# Antibody mutations at the surface of a Fic protein

The starting design is an antibody Fv whose heavy-chain and light-chain loops both rest against the bacterial cell filamentation protein Fic. Every statement about binding, like every structure here, comes from computational prediction rather than experiment.

Target sequence: MRIEDETVWLTQAQMVDLFGRERTVITKHINNIFKEKELVEKSNVHFLHTPISDKPVKFYSLDVIISVGYRVKSQRGTQFRIWANSILKVTY

Starting design: VH: QVQLVQSGAEVKKPGSSVKVSCKASGGTSSHIAASWVRQAPGQGLEWMGGIVTELRVLNYAQKFQGRVTITADESTSTAYMELSSLRSEDTAVYYCARIAYTEGQTMLDVWGKGTTVTVSS VL: QSVLTQPPSVSAAPGQKVTISCSGSSSDPFLGPISWYQQLPGTAPKLLIYDYDERLSGIPDRFSGSKSGTSATLGITGLQTGDEADYYCGTDLILRLGAWVFGGGTKLTVL

Computed backbone of the complex, before any changes:
Amino acid sequence: MRIEDETVWLTQAQMVDLFGRERTVITKHINNIFKEKELVEKSNVHFLHTPISDKPVKFYSLDVIISVGYRVKSQRGTQFRIWANSILKVTY
Amino acid sequence: QVQLVQSGAEVKKPGSSVKVSCKASGGTSSHIAASWVRQAPGQGLEWMGGIVTELRVLNYAQKFQGRVTITADESTSTAYMELSSLRSEDTAVYYCARIAYTEGQTMLDVWGKGTTVTVSS
Amino acid sequence: QSVLTQPPSVSAAPGQKVTISCSGSSSDPFLGPISWYQQLPGTAPKLLIYDYDERLSGIPDRFSGSKSGTSATLGITGLQTGDEADYYCGTDLILRLGAWVFGGGTKLTVL
Repeated sequence: MRIEDETVWLTQAQMVDLFGRERTVITKHINNIFKEKELVEKSNVHFLHTPISDKPVKFYSLDVIISVGYRVKSQRGTQFRIWANSILKVTY
Repeated sequence: QVQLVQSGAEVKKPGSSVKVSCKASGGTSSHIAASWVRQAPGQGLEWMGGIVTELRVLNYAQKFQGRVTITADESTSTAYMELSSLRSEDTAVYYCARIAYTEGQTMLDVWGKGTTVTVSS
Repeated sequence: QSVLTQPPSVSAAPGQKVTISCSGSSSDPFLGPISWYQQLPGTAPKLLIYDYDERLSGIPDRFSGSKSGTSATLGITGLQTGDEADYYCGTDLILRLGAWVFGGGTKLTVL
């Protein structure tokens, strides 16, 4: 059995790579998601301590990732939305 | 400096189960981020599954889904991997490895010395 | 059917250089950056390089990594007989935190 909170978490850098957009663009979308109250930051952001760096690593929830994916304008954003739609069809 | 100490070698019969432990010593956190990787004699590395307790993440490789159970006990800083319905092809060295993070990826930065599991009749 | 493809073996003489390639499927947008692991005979694997080209602390600078198109490359210069080992590329599955995949491994022989 899997843990109940088995969901996708990505850092901002991983979203940059996934969506093929500049970090500043990804940051702007994330900020707007929380500013517009589409999602609540407290339940959608988590910090993990890592031995590789003095700074904790910030992770964003699947809900944030999906919302960013529907805001980005890129070929990789389109590929992500196709993947996300396939998952929603199976779940629904 | 974190070290991963694994339980000792096991000899098992087909159809039985094995549970390998992996204790982290020298760390400052009760949270566990561990991956299990096996290597059959003369073969490559094969990822089996991983757990990140802080995010409540547990993932299994599809090949082992249904036979592998990965758990962790944060109070003892110990991860466990149990493989059931053993077959002769499960004879391998089983490694645990710590999952470390950067902004860009995860990596397996510290490895246990491995636990040899031999499955024979 | 490995997601990551490596040559099965490479060889070179002491003092020379060698490269080991690792190719992921270009159609899979969900693979993370490549890391490289060394496994000396009879020992556990050891992380050398992450994020294509970032050496872990303590790894000699004669080990290097790079990205070239759809491939990652591990380079080893000034080969020593002690470099004879199996080398694995690996990557995380970015949509499944903690999930991992390895290449098939490359045996380096120093002749």

Residues are numbered sequentially along each chain. In CDR-H2, heavy-chain Glu54 and Leu55 lie against the target strand carrying His46 and Leu48. In CDR-H3, heavy-chain Tyr101 covers target Leu48, Thr50 and Phe59, while Ala100 and Met107 meet the target's Pro51–Ile52 loop. Light-chain Phe30, Ile94 and Leu95 share a patch around target Leu18 and Trp83.

Each candidate is compared with the baseline, the best design so far, and its mutations are carried forward only if it ranks higher.

## CDR-L1, CDR-H2 and the base of CDR-H3

What happens with light-chain Phe30Gly? The predicted effect is neutral. This CDR-L1 ring lies against target Leu18 and Trp83, and glycine gives up both contacts. Light-chain Ile94 also loses Leu18, so this hydrophobic packing appears dispensable.

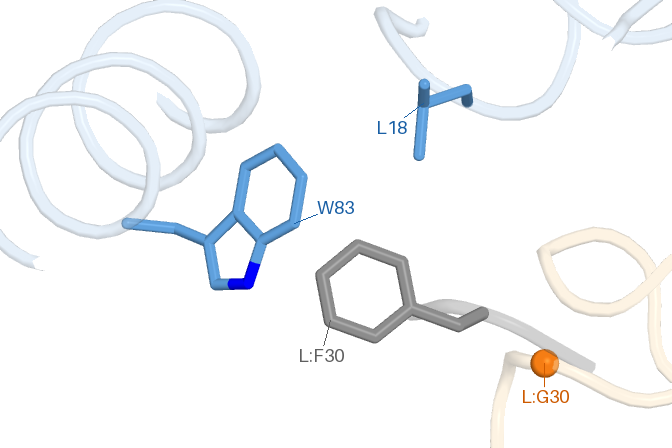
Light-chain Phe30Gly with target Leu18 and Trp83, showing the old side chain in gray, the new in orange and target residues in blue. Dashes in these pictures mark polar contacts in a single prediction; some don't hold up in repeat predictions, and the text doesn't count them.

How does heavy-chain Val57Thr fare? It ranks level with the baseline. Valine in CDR-H2 only grazes target Ile3, Thr7 and Trp9; the similarly shaped but more polar threonine settles against Thr7. Meanwhile light-chain Leu97 loses target Phe59, perhaps offsetting that gain.

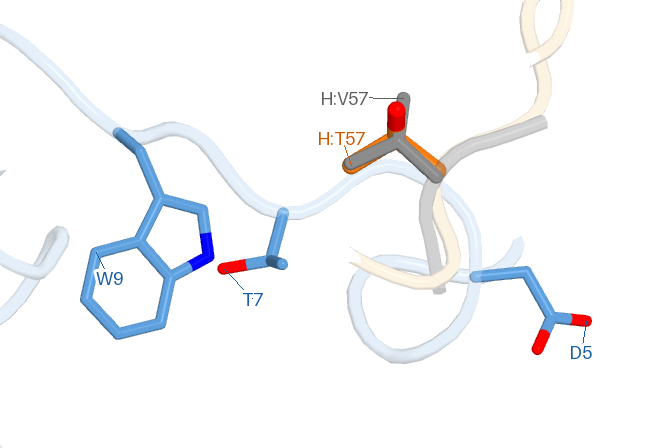
Heavy-chain Val57Thr with target Asp5, Thr7 and Trp9.

What comes of pairing heavy-chain Glu54Phe with light-chain Leu97Ile? The candidate ranks worse. In the baseline, Glu54 rests on target His46 and Leu48, and Leu97 in CDR-L3 on Phe59. The mutated complex is too uncertain for its contacts to be read, and neither mutation can be singled out.

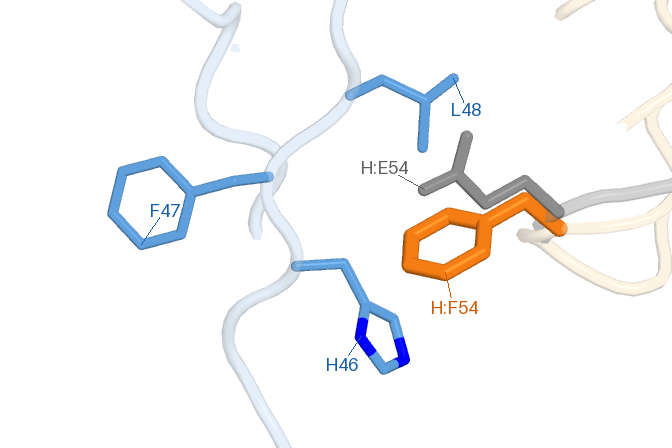
Heavy-chain Glu54Phe with target His46, Phe47 and Leu48.

What about heavy-chain Arg56Gly together with light-chain Pro29Ile? The ranking hardly moves. Arg56 only brushes target Ile3, while Pro29 has a backbone-mediated hydrogen bond to target Arg76. Neither replacement keeps a consistent contact, suggesting that the interface depends little on either interaction.

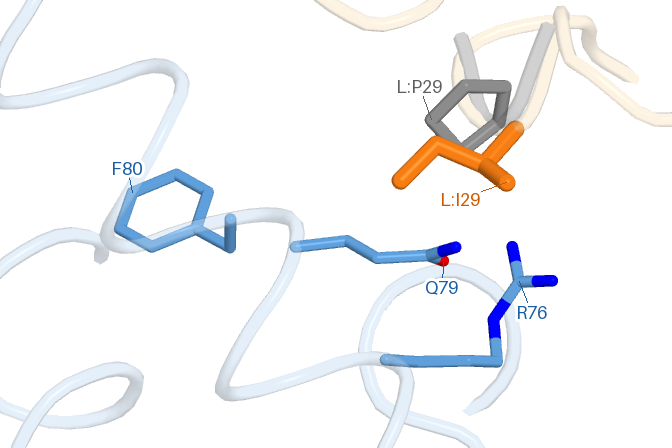
Light-chain Pro29Ile with target Arg76, Gln79 and Phe80.

Does heavy-chain Arg98Ile change the picture? It is predicted to be neutral. At the base of CDR-H3, the long arginine reaches target Pro51, whereas the shorter isoleucine makes no lasting contact. That touch on Pro51 seems to add little.

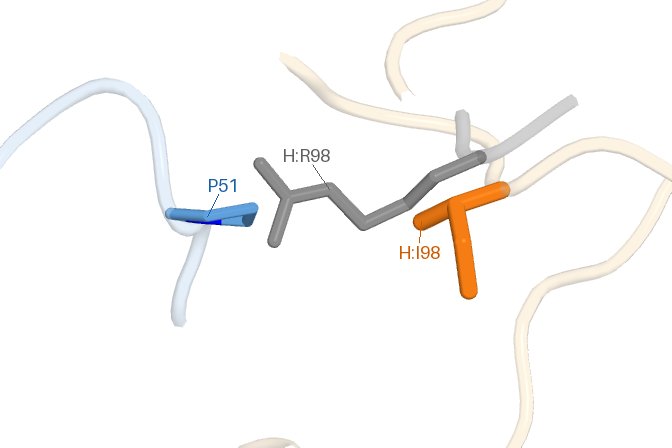
Heavy-chain Arg98Ile with target Pro51.

## CDR-L3 and its neighbours

What does light-chain Ile94Pro do? The candidate ranks better and becomes the baseline. Isoleucine packs against target Leu10 and Leu18, but proline only skims Trp9, Leu10 and Gln14, and light-chain Leu97 loosens from target Phe59. The contacts do not explain the gain. Proline restricts the backbone, so it may hold CDR-L3 in a useful shape.

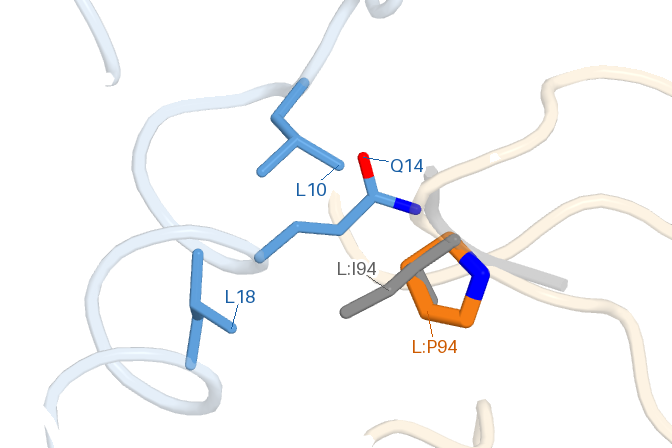
Light-chain Ile94Pro with target Leu10, Gln14 and Leu18.

With Pro94 in place, how does light-chain Leu97Arg compare? Its predicted effect is negative. Leucine now lies only lightly on target Trp9 and Phe59, and arginine rests on Thr7 instead. Light-chain Pro94 gains target Leu10, while heavy-chain Tyr101 loses its packing on Thr50. A long, charged side chain may be awkward beside this partly aromatic surface.

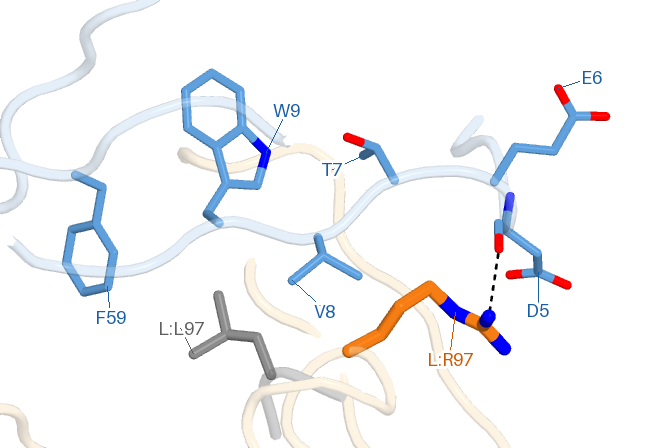
Light-chain Leu97Arg with the target's Asp5–Trp9 stretch and Phe59.

What follows from heavy-chain Tyr101Phe plus light-chain Leu95Gln? This candidate is expected to be a weaker binder. Phe101 keeps target Leu48, Phe59 and the backbone hydrogen bond to Thr50, but no longer packs on Thr50. Gln95 still meets target Trp83, placing a polar amide where leucine offered a hydrophobic surface. Either mutation could be responsible, and new contacts with target Phe59 from heavy-chain Leu55 and light-chain Leu97 do not compensate.

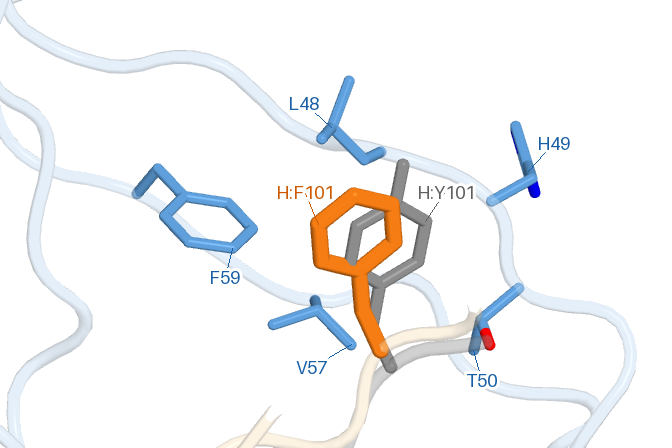
Heavy-chain Tyr101Phe with target Leu48, His49, Thr50, Val57 and Phe59.

## The heavy-chain loops

What is the effect of heavy-chain Gly104Leu? It is predicted to be beneficial, and Leu104 joins the baseline. Glycine in CDR-H3 scarcely reaches Gln14 in the target helix, whereas leucine forms a backbone hydrogen bond to it. Replacing flexible glycine may steady the loop in a shape that allows this bond. The gain comes even though heavy-chain Glu103 loses its salt bridge to target Arg23.

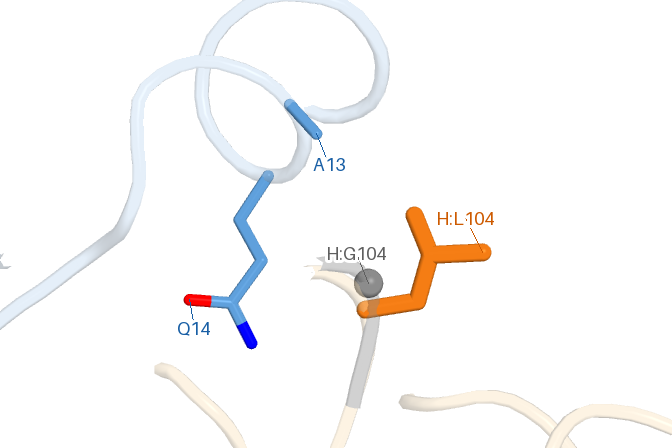
Heavy-chain Gly104Leu with target Ala13 and Gln14.

Where does heavy-chain Leu58His rank? It comes out about even with the baseline. Leucine in CDR-H2 rests on target Ile3, while the more polar histidine merely grazes Glu4. A backbone-to-backbone hydrogen bond between light-chain Leu97 and target Thr7 also disappears, at no apparent cost.

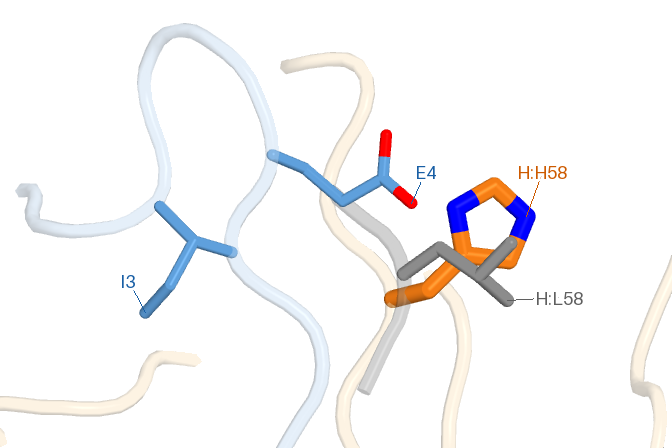
Heavy-chain Leu58His with target Ile3 and Glu4.

How do heavy-chain Glu103Gln and Asp109Tyr perform together? The candidate ranks higher, and both mutations are carried forward. Gln103 preserves the backbone hydrogen bond to target Thr11, dropping a charge whose salt bridge is already gone. Asp109 hardly touches target Pro51, but tyrosine covers both Pro51 and Ile52, a nonpolar pair suited to its ring.

Heavy-chain Tyr101 also gains target Val57, while heavy-chain Arg98 leaves Pro51 and light-chain Leu97 loses its bond to Thr7. The new packing is a plausible cause, though this comparison cannot separate the two mutations.

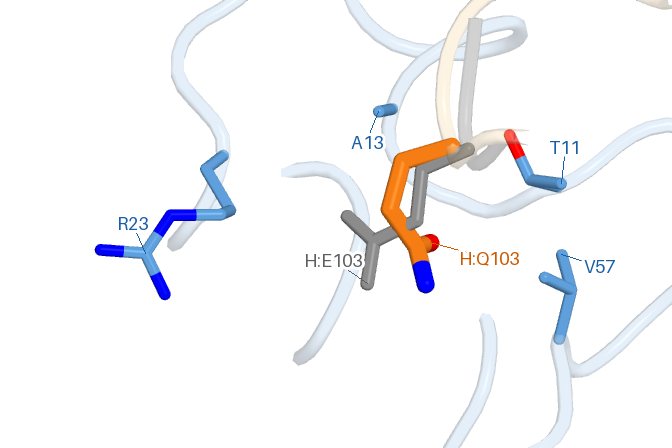
Heavy-chain Glu103Gln with target Thr11, Ala13, Arg23 and Val57.

What does heavy-chain Ala100Tyr bring? It ranks far worse. Both side chains contact target Pro51, but with the larger one, heavy-chain Tyr109 loses Pro51 and Tyr101 stops packing on target Thr50. The ring probably crowds a space sized for alanine. Heavy-chain Leu55 gains a backbone hydrogen bond to target Trp9, and Leu104 reaches Ala13, without making up the loss.

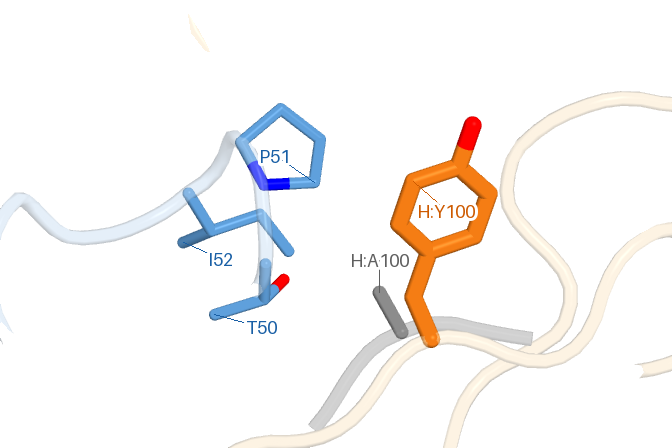
Heavy-chain Ala100Tyr with target Thr50, Pro51 and Ile52.

What if heavy-chain Leu58His is combined with light-chain Ala99Ser? The predicted effect is negligible. Histidine again gives up target Ile3, and position 99 in CDR-L3 has no persistent contact as either alanine or serine. The added hydroxyl apparently finds no partner on the target.

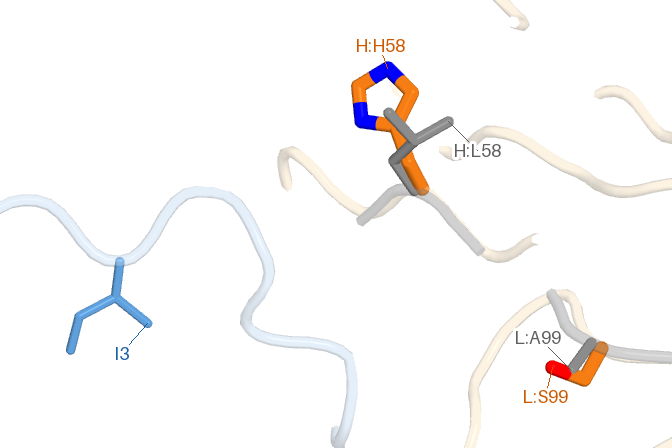
Heavy-chain Leu58His and light-chain Ala99Ser, with target Ile3.

How does heavy-chain Tyr109Leu compare? It ranks alongside the baseline, which keeps tyrosine. Leucine covers the same target residues, Pro51 and Ile52, while heavy-chain Ala100 loses Pro51 and Leu104 gains target Ala13. Hydrophobic bulk seems sufficient here, with no need for a ring or hydroxyl.

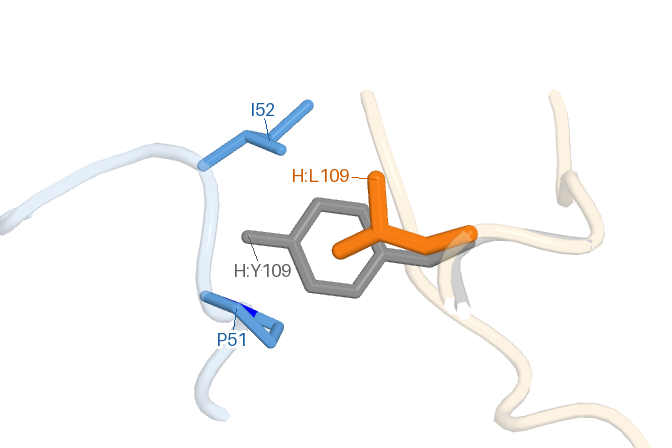
Heavy-chain Tyr109Leu with target Pro51 and Ile52.

And heavy-chain Tyr109Lys? This mutation is predicted to be deleterious. Lysine also lies against target Pro51 and Ile52, and heavy-chain Leu104 again gains target Ala13, so the contacts alone do not explain the drop. The likely difference is chemical: lysine brings a charge to a nonpolar patch that accepts tyrosine and leucine.

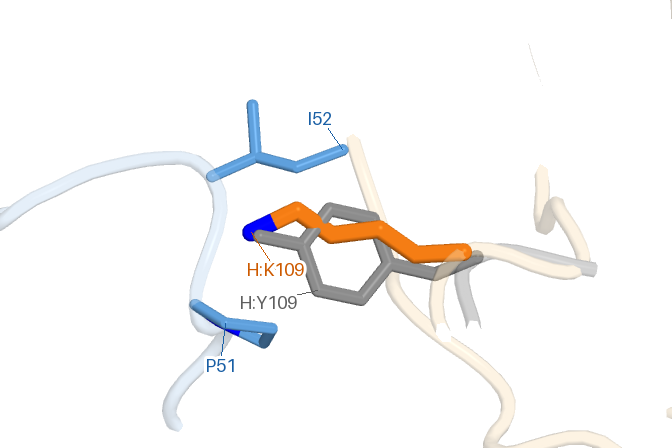
Heavy-chain Tyr109Lys with target Pro51 and Ile52.

What does heavy-chain Leu58His do alone on the present baseline? The ranking is again essentially unchanged. Histidine trades target Ile3 for a faint touch on Thr7, heavy-chain Leu104 gains target Ala13, and light-chain Leu97 recovers its backbone bond to Thr7. The Ile3 contact looks optional.

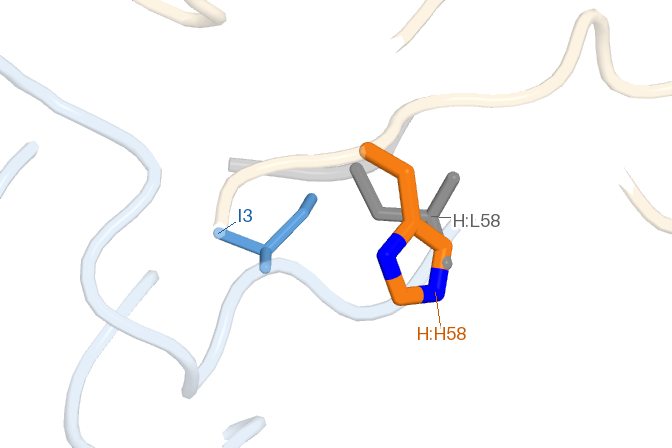
Heavy-chain Leu58His with target Ile3.

## CDR-H3 and CDR-L3

What happens when heavy-chain Leu104Gly and Tyr109Asp restore two starting residues? The candidate ranks far lower. Gly104 loses the hydrogen bond to target Gln14, and Asp109 only skims Pro51 and Ile52. Heavy-chain Tyr101 lets go of target Val57, although Arg98 returns to Pro51. Gln103 remains, so it cannot sustain the gains alone. The result supports Leu104 and Tyr109 jointly, without dividing the credit.

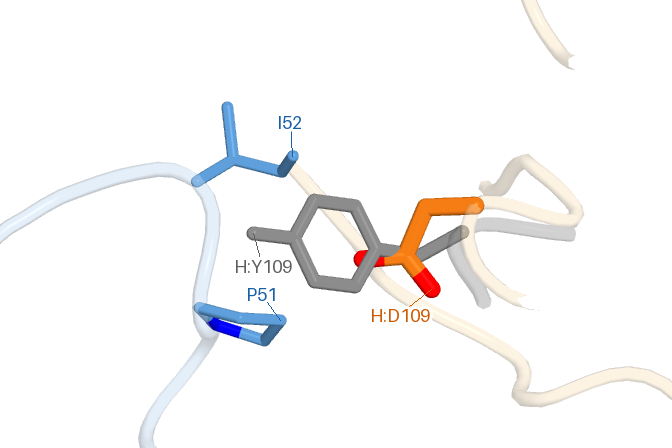
Heavy-chain Tyr109Asp with target Pro51 and Ile52.

What is the outcome of light-chain Leu97Gly? It is predicted to be neutral. Light touches on target Trp9 and Phe59 give way to equally faint ones on Thr7 and Val8. Heavy-chain Tyr101 loses packing on target Thr50 and Val57, while heavy-chain Leu55 gains a backbone bond to Trp9 and Leu104 meets Ala13. Position 97 seems not to need a side chain, and lost Thr50 packing alone is unlikely to explain the earlier drops.

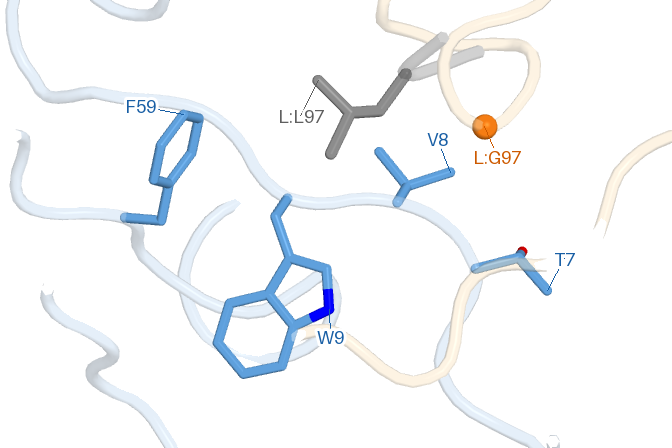
Light-chain Leu97Gly with target Thr7, Val8, Trp9 and Phe59.

## The resulting interface

The best design carries light-chain Ile94Pro and heavy-chain Glu103Gln, Gly104Leu and Asp109Tyr. It ranks far better than the start, and its interface is predicted with moderate confidence.

Final design: VH: QVQLVQSGAEVKKPGSSVKVSCKASGGTSSHIAASWVRQAPGQGLEWMGGIVTELRVLNYAQKFQGRVTITADESTSTAYMELSSLRSEDTAVYYCARIAYTQLQTMLYVWGKGTTVTVSS VL: QSVLTQPPSVSAAPGQKVTISCSGSSSDPFLGPISWYQQLPGTAPKLLIYDYDERLSGIPDRFSGSKSGTSATLGITGLQTGDEADYYCGTDLPLRLGAWVFGGGTKLTVL

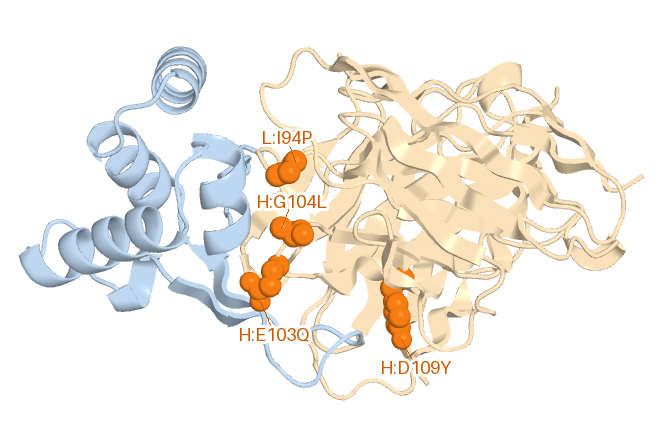
The whole final complex, with the target in pale blue, the binder in pale orange and side chains that differ from the start as orange spheres.

The predictions favor an interface built around CDR-H3. Target Pro51 and Ile52 suit a large, uncharged side chain at heavy-chain 109, tyrosine or leucine, with a small alanine at 100. Heavy-chain Met107 and light-chain Tyr50 add cover on Ile52. Heavy-chain Tyr101 spans target Leu48, Thr50, Val57 and Phe59, and backbone hydrogen bonds link heavy-chain 101, 103 and 104 to target Thr50, Thr11 and Gln14. Leucine is favored over glycine at 104, as is proline over isoleucine at light-chain 94.

Heavy-chain Glu54 and Leu55 remain on target His46 and Leu48, and light-chain Leu95 on Trp83, though none is tested alone. Heavy-chain 56, 57, 58 and 98 and light-chain 29, 30 and 99 tolerate the substitutions tried.

The predictions disfavor a bulky ring at heavy-chain 100, charge at heavy-chain 109 and arginine at light-chain 97. They also weigh against heavy-chain Glu54Phe with light-chain Leu97Ile, and heavy-chain Tyr101Phe with light-chain Leu95Gln, each judged only as a pair.